# A nanobody against a YokE-like PH domain

The surface covered by this nanobody lay on the YokE-like PH domain-containing protein of Staphylococcus gallinarum. It consisted of β-strands, where aromatic and aliphatic side chains sat among charged ones, and a neighbouring loop rich in acidic residues.

Target sequence: MSITKPIISIYAEFQIFAVQAIPGELSIHTDHISFKASGMIKDSELKDTFLFNEINQLQLQRGLLLHKLVIVDKENEVWHFTKINKTDAKHFINQYRNYTSK

Starting nanobody: DVQLVESGGGLVQPGGSLRLSCAASGFTLSSYAMGWFRQAPGKEREFIGAIRGKSKSKFYAISEKGRFTISRDNSKNTLYLQMNSLRPEDTAVYYCAKSSPRNGISPEEFAYWGQGTLVTVSS

Modelled complex:
């Protein structure tokens, strides 16, 4: 198994602030979550990698049609990933739980 | 009381630079997301960019092409906007904004606003 190949990758929109979301691909690996924006981002001081040892919890927030995955890190920062279809959100959080054994 | 006071605006020629300041009082600036917005006469308020507290993540409006840089000085409780290569269409009142407290459910929204500082880019 390639350690650079994600276990799954899903569509999500990274919404750091309410004013604007960034569409892209949210991926889970054996030890981290990563986000890759689908467009050009020239001023990319954006956090795009979340090591499992930096994460307090990954929350699933259910919506009517689309769900959110929320990372709460150990510094109590909150990172919202929105517009995720129901099946993808469930598969993603299940993989996280499998690899963190908490 | 939460207060945000913008300064540093003025008249500048096209191609020039300005550094805007936003002095914060009544809260610790680095504990919240802080943003810059602008509003030209007759137009809606426009997002420029924002910076998060501890993570220092920066997010700029898609339309911004690297001419503007957000920074802060925690010892002075002050937010900055460096604006370079200014154009007449950058003429606007510039506002800094503070996020509401985090609730863990929704992305941060900007709830507190300063009175603004006018930037005029003209020959």
């Amino acid at each position: 198994m390639s350690i650079t190949k994600p276990i799954i990758s899903i569509y999500a929109e990274f919404q750091i602030f309410a004013v604007q979301a960034i569409p892209g691909e949210l991926s889970i690996h054996t030890d981290h979550i990563s986000f890759k924006a689908s467009g050009m981002i020239k001023d990319s001081e954006l956090k795009d990698t979340f090591l499992f040892n930096e994460i307090n919890q990954l929350q699933l927030q259910r919506g009517l049609l689309l769900h959110k995955l929320v990372i709460v890190d150990k510094e109590n920062e909150v990172w919202h990933f929105t517009k995720i279809n129901k099946t993808d959100a469930k598969h993603f959080i299940n993989q996280y739980r499998n690899y963190t054994s908490k | 009381d939460v207060q945000l006071v913008e300064s540093g605006g003025g008249l500048v020629q096209p191609g020039g630079s300005l550094r805007l300041s936003c002095a914060a009082s009544g809260f610790t600036l680095s504990s919240y997301a802080m943003g810059w917005f602008r509003q030209a006469p007759g137009k809606e308020r426009e997002f420029i960019g924002a910076i998060r507290g501890k993570s220092k993540s920066k997010f700029y409006a898609i339309s911004e092409k690297g001419r503007f840089t957000i920074s802060r000085d925690n010892s002075k409780n002050t937010l900055y906007l460096q604006m370079n290569s200014l154009r007449p269409e950058d003429t606007a009142v510039y506002y800094c904004a503070k996020s509401s407290p985090r609730n863990g459910i929704s992305p941060e929204e900007f709830a507190y606003w300063g009175q603004g500082t006018l930037v005029t880019v003209s020959s």

Nothing here was measured: every structure and every effect on binding was predicted. Numbering is sequential along each chain and follows no antibody scheme. Residues belong to the binder unless labelled as the target's.

## CDR3 and CDR2 along the strands

The first mutant, I105Y/S106D, altered CDR3, where I105 grazed target Q61, K68 and H80, and the S106 backbone hydrogen-bonded to that histidine. On this prediction, the pair would leave binding about the same. Y105 rested against target Q59, and both new residues bonded to target H80 through their backbones, while R102 lost its salt bridge to target E77. Gains and losses may have cancelled, and the starting design remained the parent.

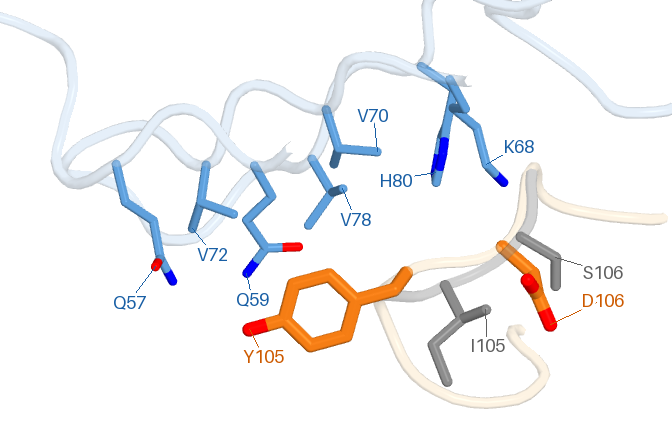
I105Y/S106D near target Q59, K68 and H80, with old side chains gray, new ones orange and target residues blue. Each close-up shows one of several predicted models, with close polar atoms joined by dashes; the discussion ignores those that don't recur across predictions.

I51W/R52N changed CDR2. I51 only brushed target F17, but R52 lay against target I16, F17 and W79, formed a salt bridge with target E77 and bonded to the backbone of target V78. What followed was a large predicted impairment, with no reliable binding pose. Asparagine lacks arginine's reach and charge, a likely cause, although the bulky tryptophan may have contributed.

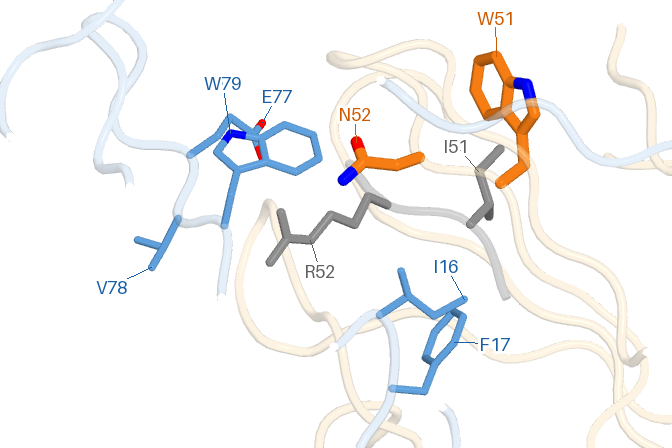
I51W/R52N beside target F17, E77 and W79.

In K54G/K58R, CDR2 lost two lysines: K54, whose backbone bonded to target E77, and K58, which paired with target E45. Predicted binding was far weaker than the parent's. No dependable pose emerged to explain this, though glycine may have loosened the loop.

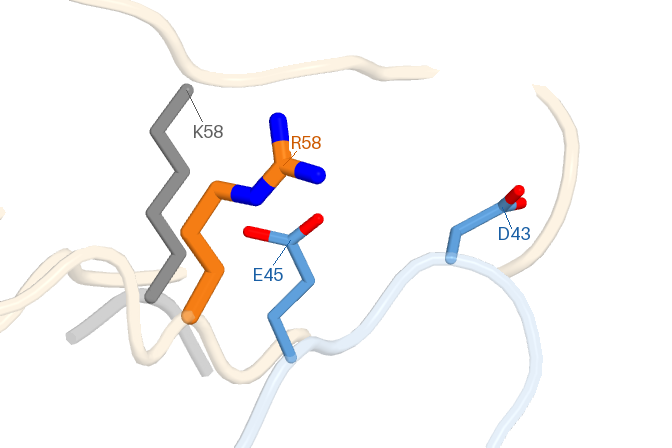
K58R beside target D43 and E45.

K58Y/P107E replaced the same partner of target E45, along with a CDR3 proline nestled against target Q15, F17, A18 and H80. On this prediction, the pair would make binding much stronger, and the mutant became the parent. Y58 lay against target L46, K47 and W79, S55 gained a hydrogen bond to target E75, and E107 made only faint contact. The tyrosine ring plausibly suited the leucine, the tryptophan and the lysine's hydrocarbon stem, but neither substitution was tested alone.

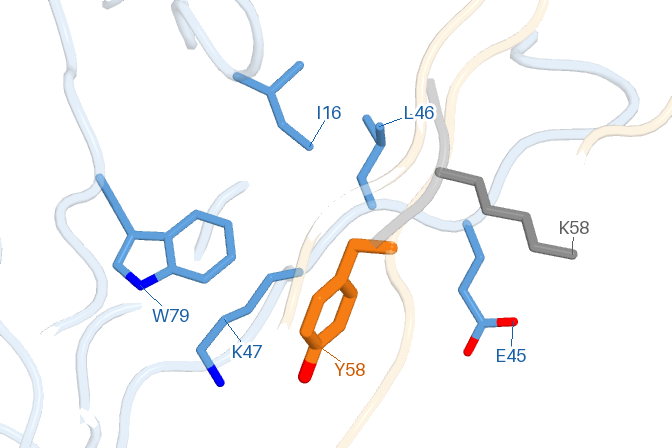
K58Y among target E45, L46, K47 and W79.

R102P/I105Y changed two lightly engaged CDR3 residues, R102 near target N76 and E77, and I105 near target Q61 and H80. Computed binding was severely impaired. P102 held no steady contact, Y105 met target F17, and framework Y60 and G66 lost contacts with the target's acidic loop. Proline may have reshaped CDR3 and disturbed the wider fit.

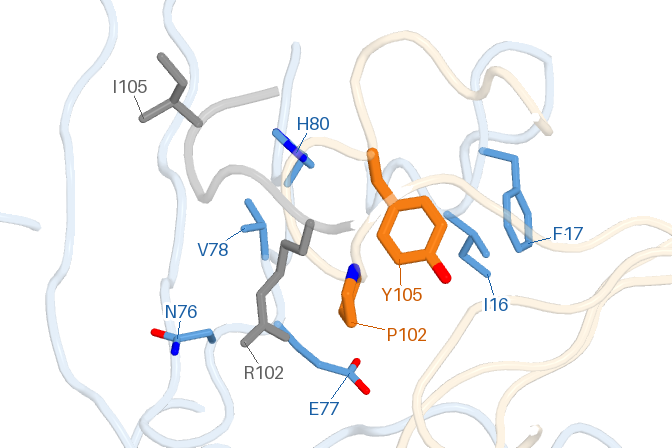
R102P/I105Y near target F17, E77 and H80, with the parent laid onto the new pose.

## CDR2 between the strands and the acidic loop

G53R/S55T/F59R/I105L came next. G53 skimmed target E77, S55 bonded to target E75, F59 lay along target D43, S44 and E45, and I105 grazed target Q61 and H80. This mutant's predicted binding was far weaker than the parent's, and its placement was uncertain. Arginine may have been too large for the glycine site, but the four effects could not be separated.

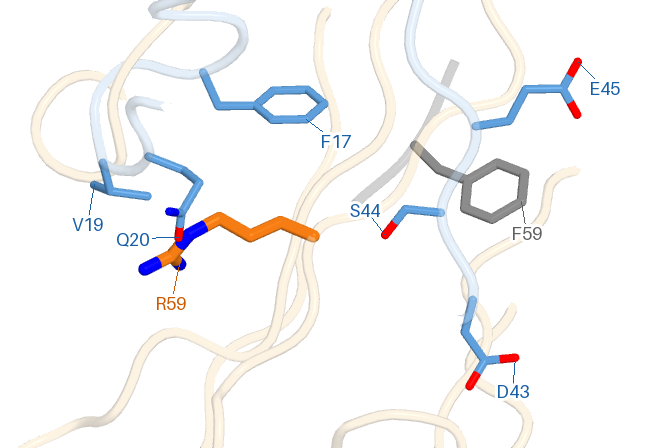
F59R near target D43, S44 and E45, with the mutant laid onto the parent's pose.

R52D/K54N removed the arginine paired with target E77 and a lysine resting on target E75 and E77. On this prediction, binding would be much weaker, and no credible pose was found. Exchanging two positive charges for one negative charge beside these glutamates probably caused repulsion.

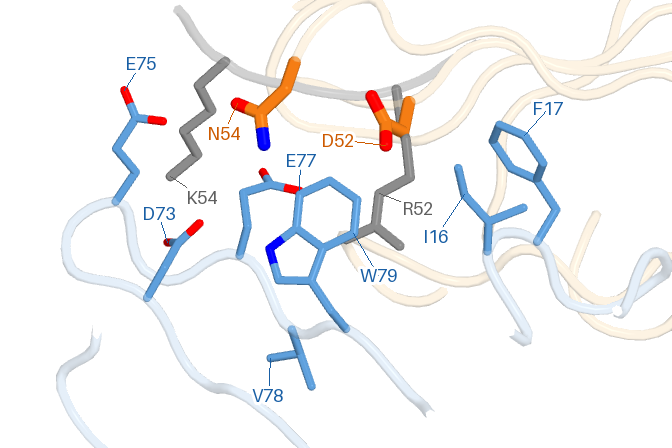
R52D/K54N near target E75, E77 and W79, with the mutant laid onto the parent's pose.

The binder was next changed by A50W/S55A, where A50 had touched target F17 and S55 had bonded to target E75. A large predicted loss followed, without a well-defined complex. Tryptophan may have overfilled a tight space, and alanine lacked serine's hydroxyl.

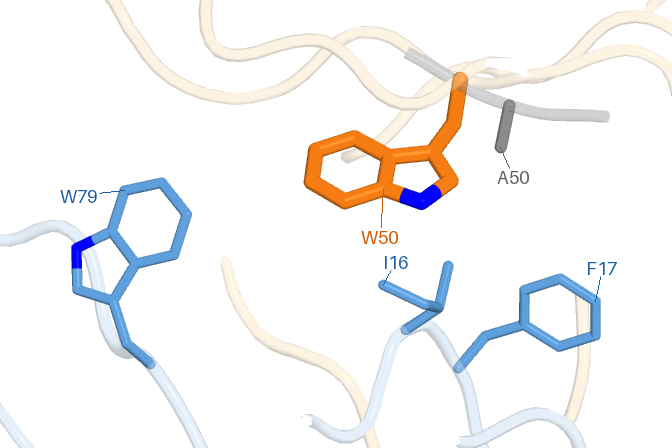
A50W beside target I16, F17 and W79.

## CDR2 near target W79, with CDR3 alongside

Y58K/R102Y/I105Y/S106D took the ring away from target L46, K47 and W79 and altered three CDR3 residues in light contact with the strands. Modelled binding was far weaker than the parent's. The binder shifted, with K58 making a backbone bond to target E45 and Y102 reaching target Q61, V78 and H80. These contacts apparently could not compensate for the lost packing.

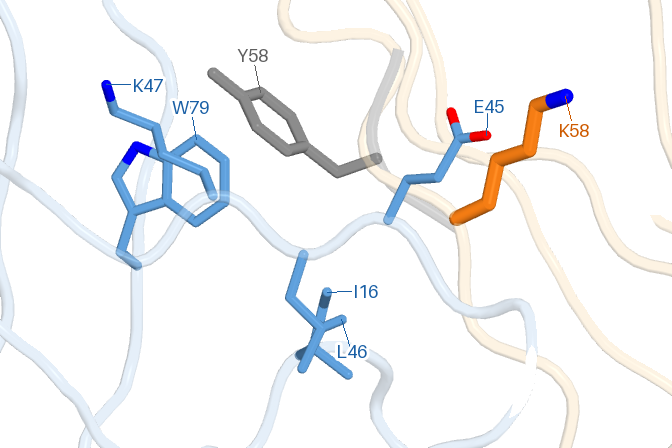
Y58K among target E45, L46, K47 and W79.

Y58I/R102E/S106D/E109D replaced that ring again and changed CDR3 residues that brushed target N76, E77, H80 and A18. On this prediction, the set would weaken binding greatly. The pose moved, I58 bonded to target E45 through its backbone, E102 found no lasting partner, and D109 lay against target A18. Hydrophobicity alone seemed insufficient at position 58, although the added negative charge could also have hurt.

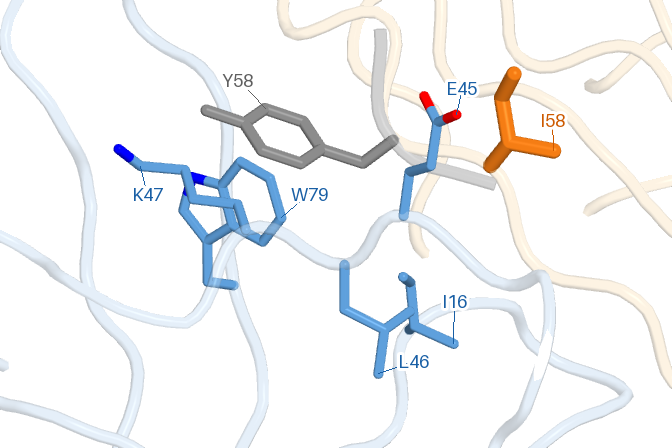
Y58I among target E45, L46, K47 and W79.

R52H/E107I exchanged the arginine spanning target F17, E77 and W79, and a glutamate loosely touching target A18 and K68. The result was a severe predicted impairment and an unresolved pose. Histidine, shorter and mostly neutral, probably could not reproduce the salt bridge.

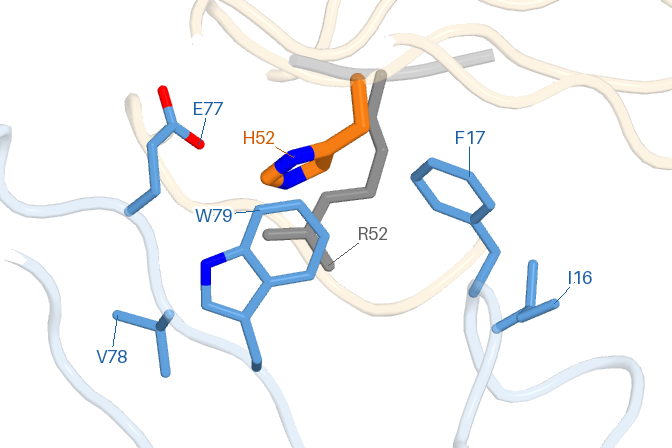
R52H beside target F17, E77 and W79.

In Y58E/E107V, the same glutamate was replaced together with the tyrosine on target L46, K47 and W79. Expected binding fell far below the parent's, with no trustworthy pose. A carboxylate presumably suited this largely nonpolar patch poorly, despite the nearby lysine.

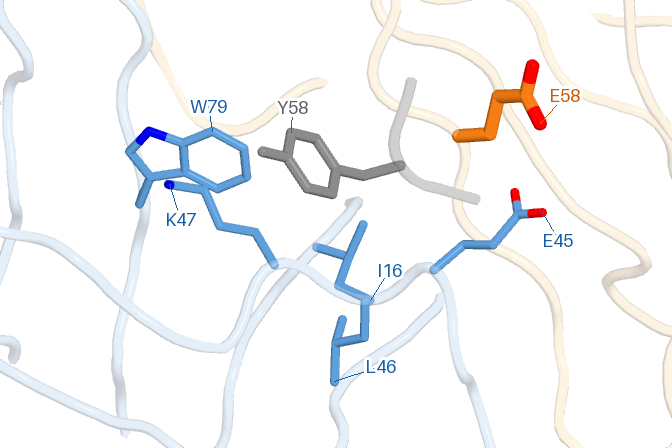
Y58E among target L46, K47 and W79.

R52M/S55K/E107A/E108D changed the CDR2 partners of target E77 and E75, plus two glutamates that skimmed target A18. On this prediction, binding would be much weaker. The binder could not be placed reliably. Methionine offers length without charge, so the result again fitted a need for the salt bridge at position 52, without isolating it.

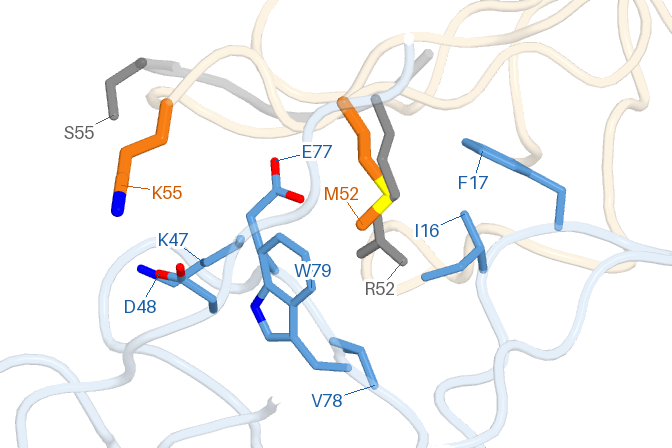
R52M/S55K near target F17, K47, E77 and W79.

K54S/Y58K/P101Y/S106D removed the lysine on target E75 and E77 and the ring on target W79. In CDR3, P101 had no stable contact and S106 grazed target H80. Predicted binding dropped sharply, and no convincing complex formed. Losing two CDR2 contact points together was a plausible cause.

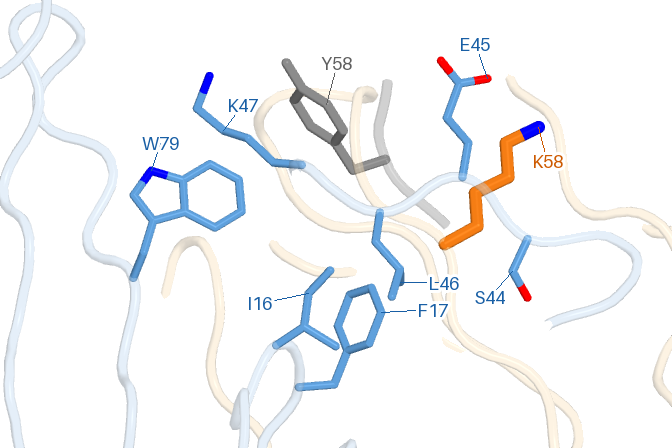
Y58K near target L46, K47 and W79, with the mutant laid onto the parent's pose.

## The backbone pairing at target E45 and its surroundings

K54Q/Y58W/F59T/E108I changed those same two CDR2 residues, along with E108 near target A18, and F59, which covered target D43 to E45 and paired backbones with the last of these. Predicted binding was weaker than the parent's. W58 kept the tyrosine's contacts, T59 kept the backbone pairing, and I108 gained a backbone bond to target A18, but Q54 only brushed target E75 and E77. Retaining a ring at position 58 may have limited the cost of thinner packing at 54 and 59.

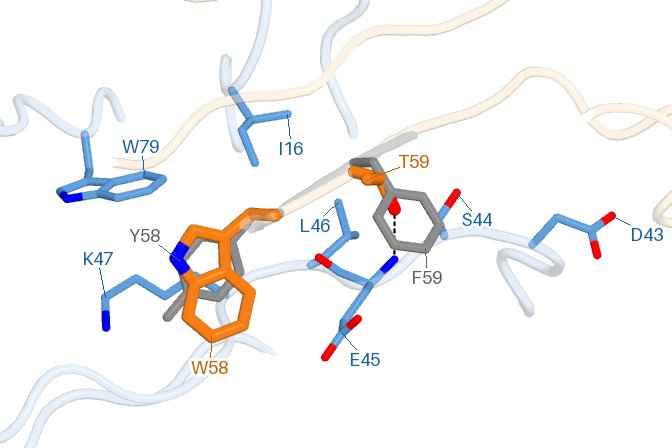
Y58W/F59T along target D43 to K47 and W79.

F59A/E107R stripped the ring from target D43 to E45 and reversed a charge near target A18 and K68. On this prediction, the pair would make binding weaker. A59 retained only the backbone pairing, and R107 no longer touched target K68. Lost packing, repulsion from that lysine, or both could have been responsible.

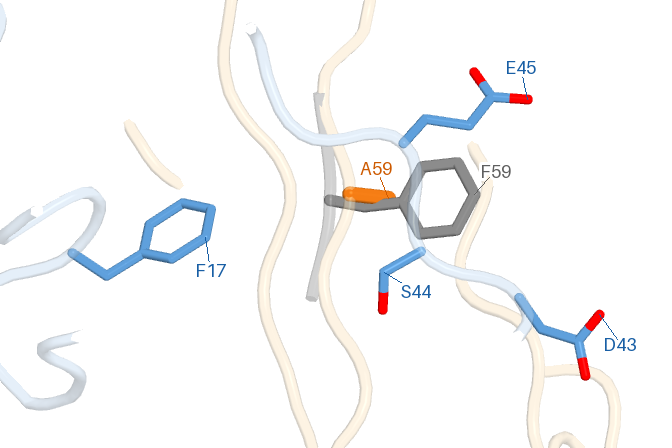
F59A beside target D43, S44 and E45.

S30K/A33L/F59N/S106D involved all three CDRs. In CDR1, S30 had no steady partner and A33 touched target F17, while F59 covered the acidic loop and S106 grazed target H80. What followed was a predicted enhancement, and this mutant became the parent. N59 kept the backbone pairing, lay against target S44 and added a hydrogen bond to the backbone of target E45. The D106 backbone bonded to target H80, E107 formed a salt bridge with target K68, and K30 and L33 made only light contacts. A small amide may have suited the loop by combining packing with hydrogen bonding, though the gain belonged to the four substitutions together.

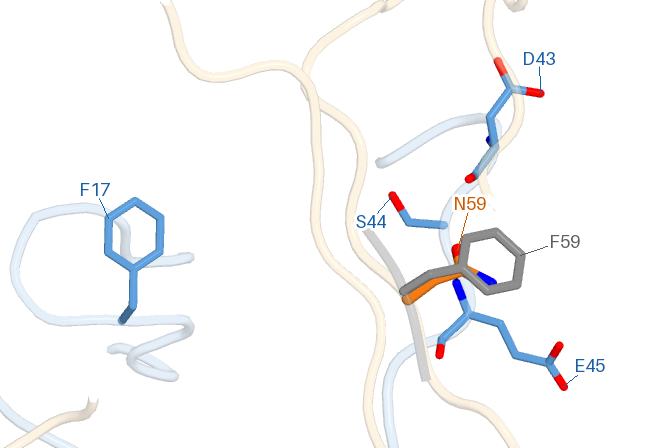
F59N beside target D43, S44 and E45.

K54Y/Y58D/R102F/E107H replaced four engaged residues: K54 on target E75 and E77, Y58 on the patch around target W79, R102 on target V78, and E107 paired with target K68. Computed binding was far weaker than the new parent's, and the pose was undetermined. Removing complementary charges and the ring at position 58 probably undermined both loops.

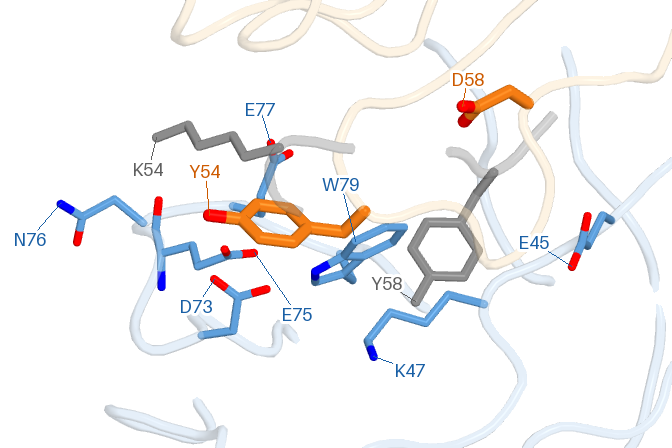
K54Y/Y58D near target K47, E75, E77 and W79, with the mutant laid onto the parent's pose.

## The interface as a whole

The best design carried S30K/A33L/K58Y/F59N/S106D/P107E. It was predicted to bind far better than the starting nanobody, through a confidently modelled interface.

Final sequence: DVQLVESGGGLVQPGGSLRLSCAASGFTLKSYLMGWFRQAPGKEREFIGAIRGKSKSYNYAISEKGRFTISRDNSKNTLYLQMNSLRPEDTAVYYCAKSSPRNGIDEEEFAYWGQGTLVTVSS

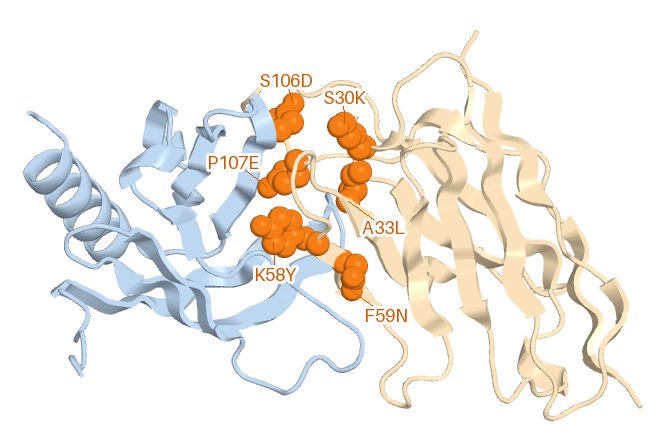
The final complex, with the target pale blue, the binder pale orange and side chains that differ from the start as orange spheres.

The predictions favored an interface carried by CDR2, although substitutions always came in groups and each preference is an inference. Position 52 called for arginine, pairing with target E77 while lying against target W79. Position 58 called for an aromatic ring on target L46, K47 and W79, with tyrosine in the best designs. Lysine at 54 and serine at 55 suited target E75, and asparagine at 59 suited the backbone of the acidic loop.

In support, the predictions favored arginine at 102, glutamate at 107 facing target K68, and CDR3 backbone bonds to target A18, Q61 and H80, with F47 and F110 covering target F17. They disfavored mutants that replaced R52, put a charged or aliphatic residue at 58, added bulk at 50 or 53, or placed proline at 102.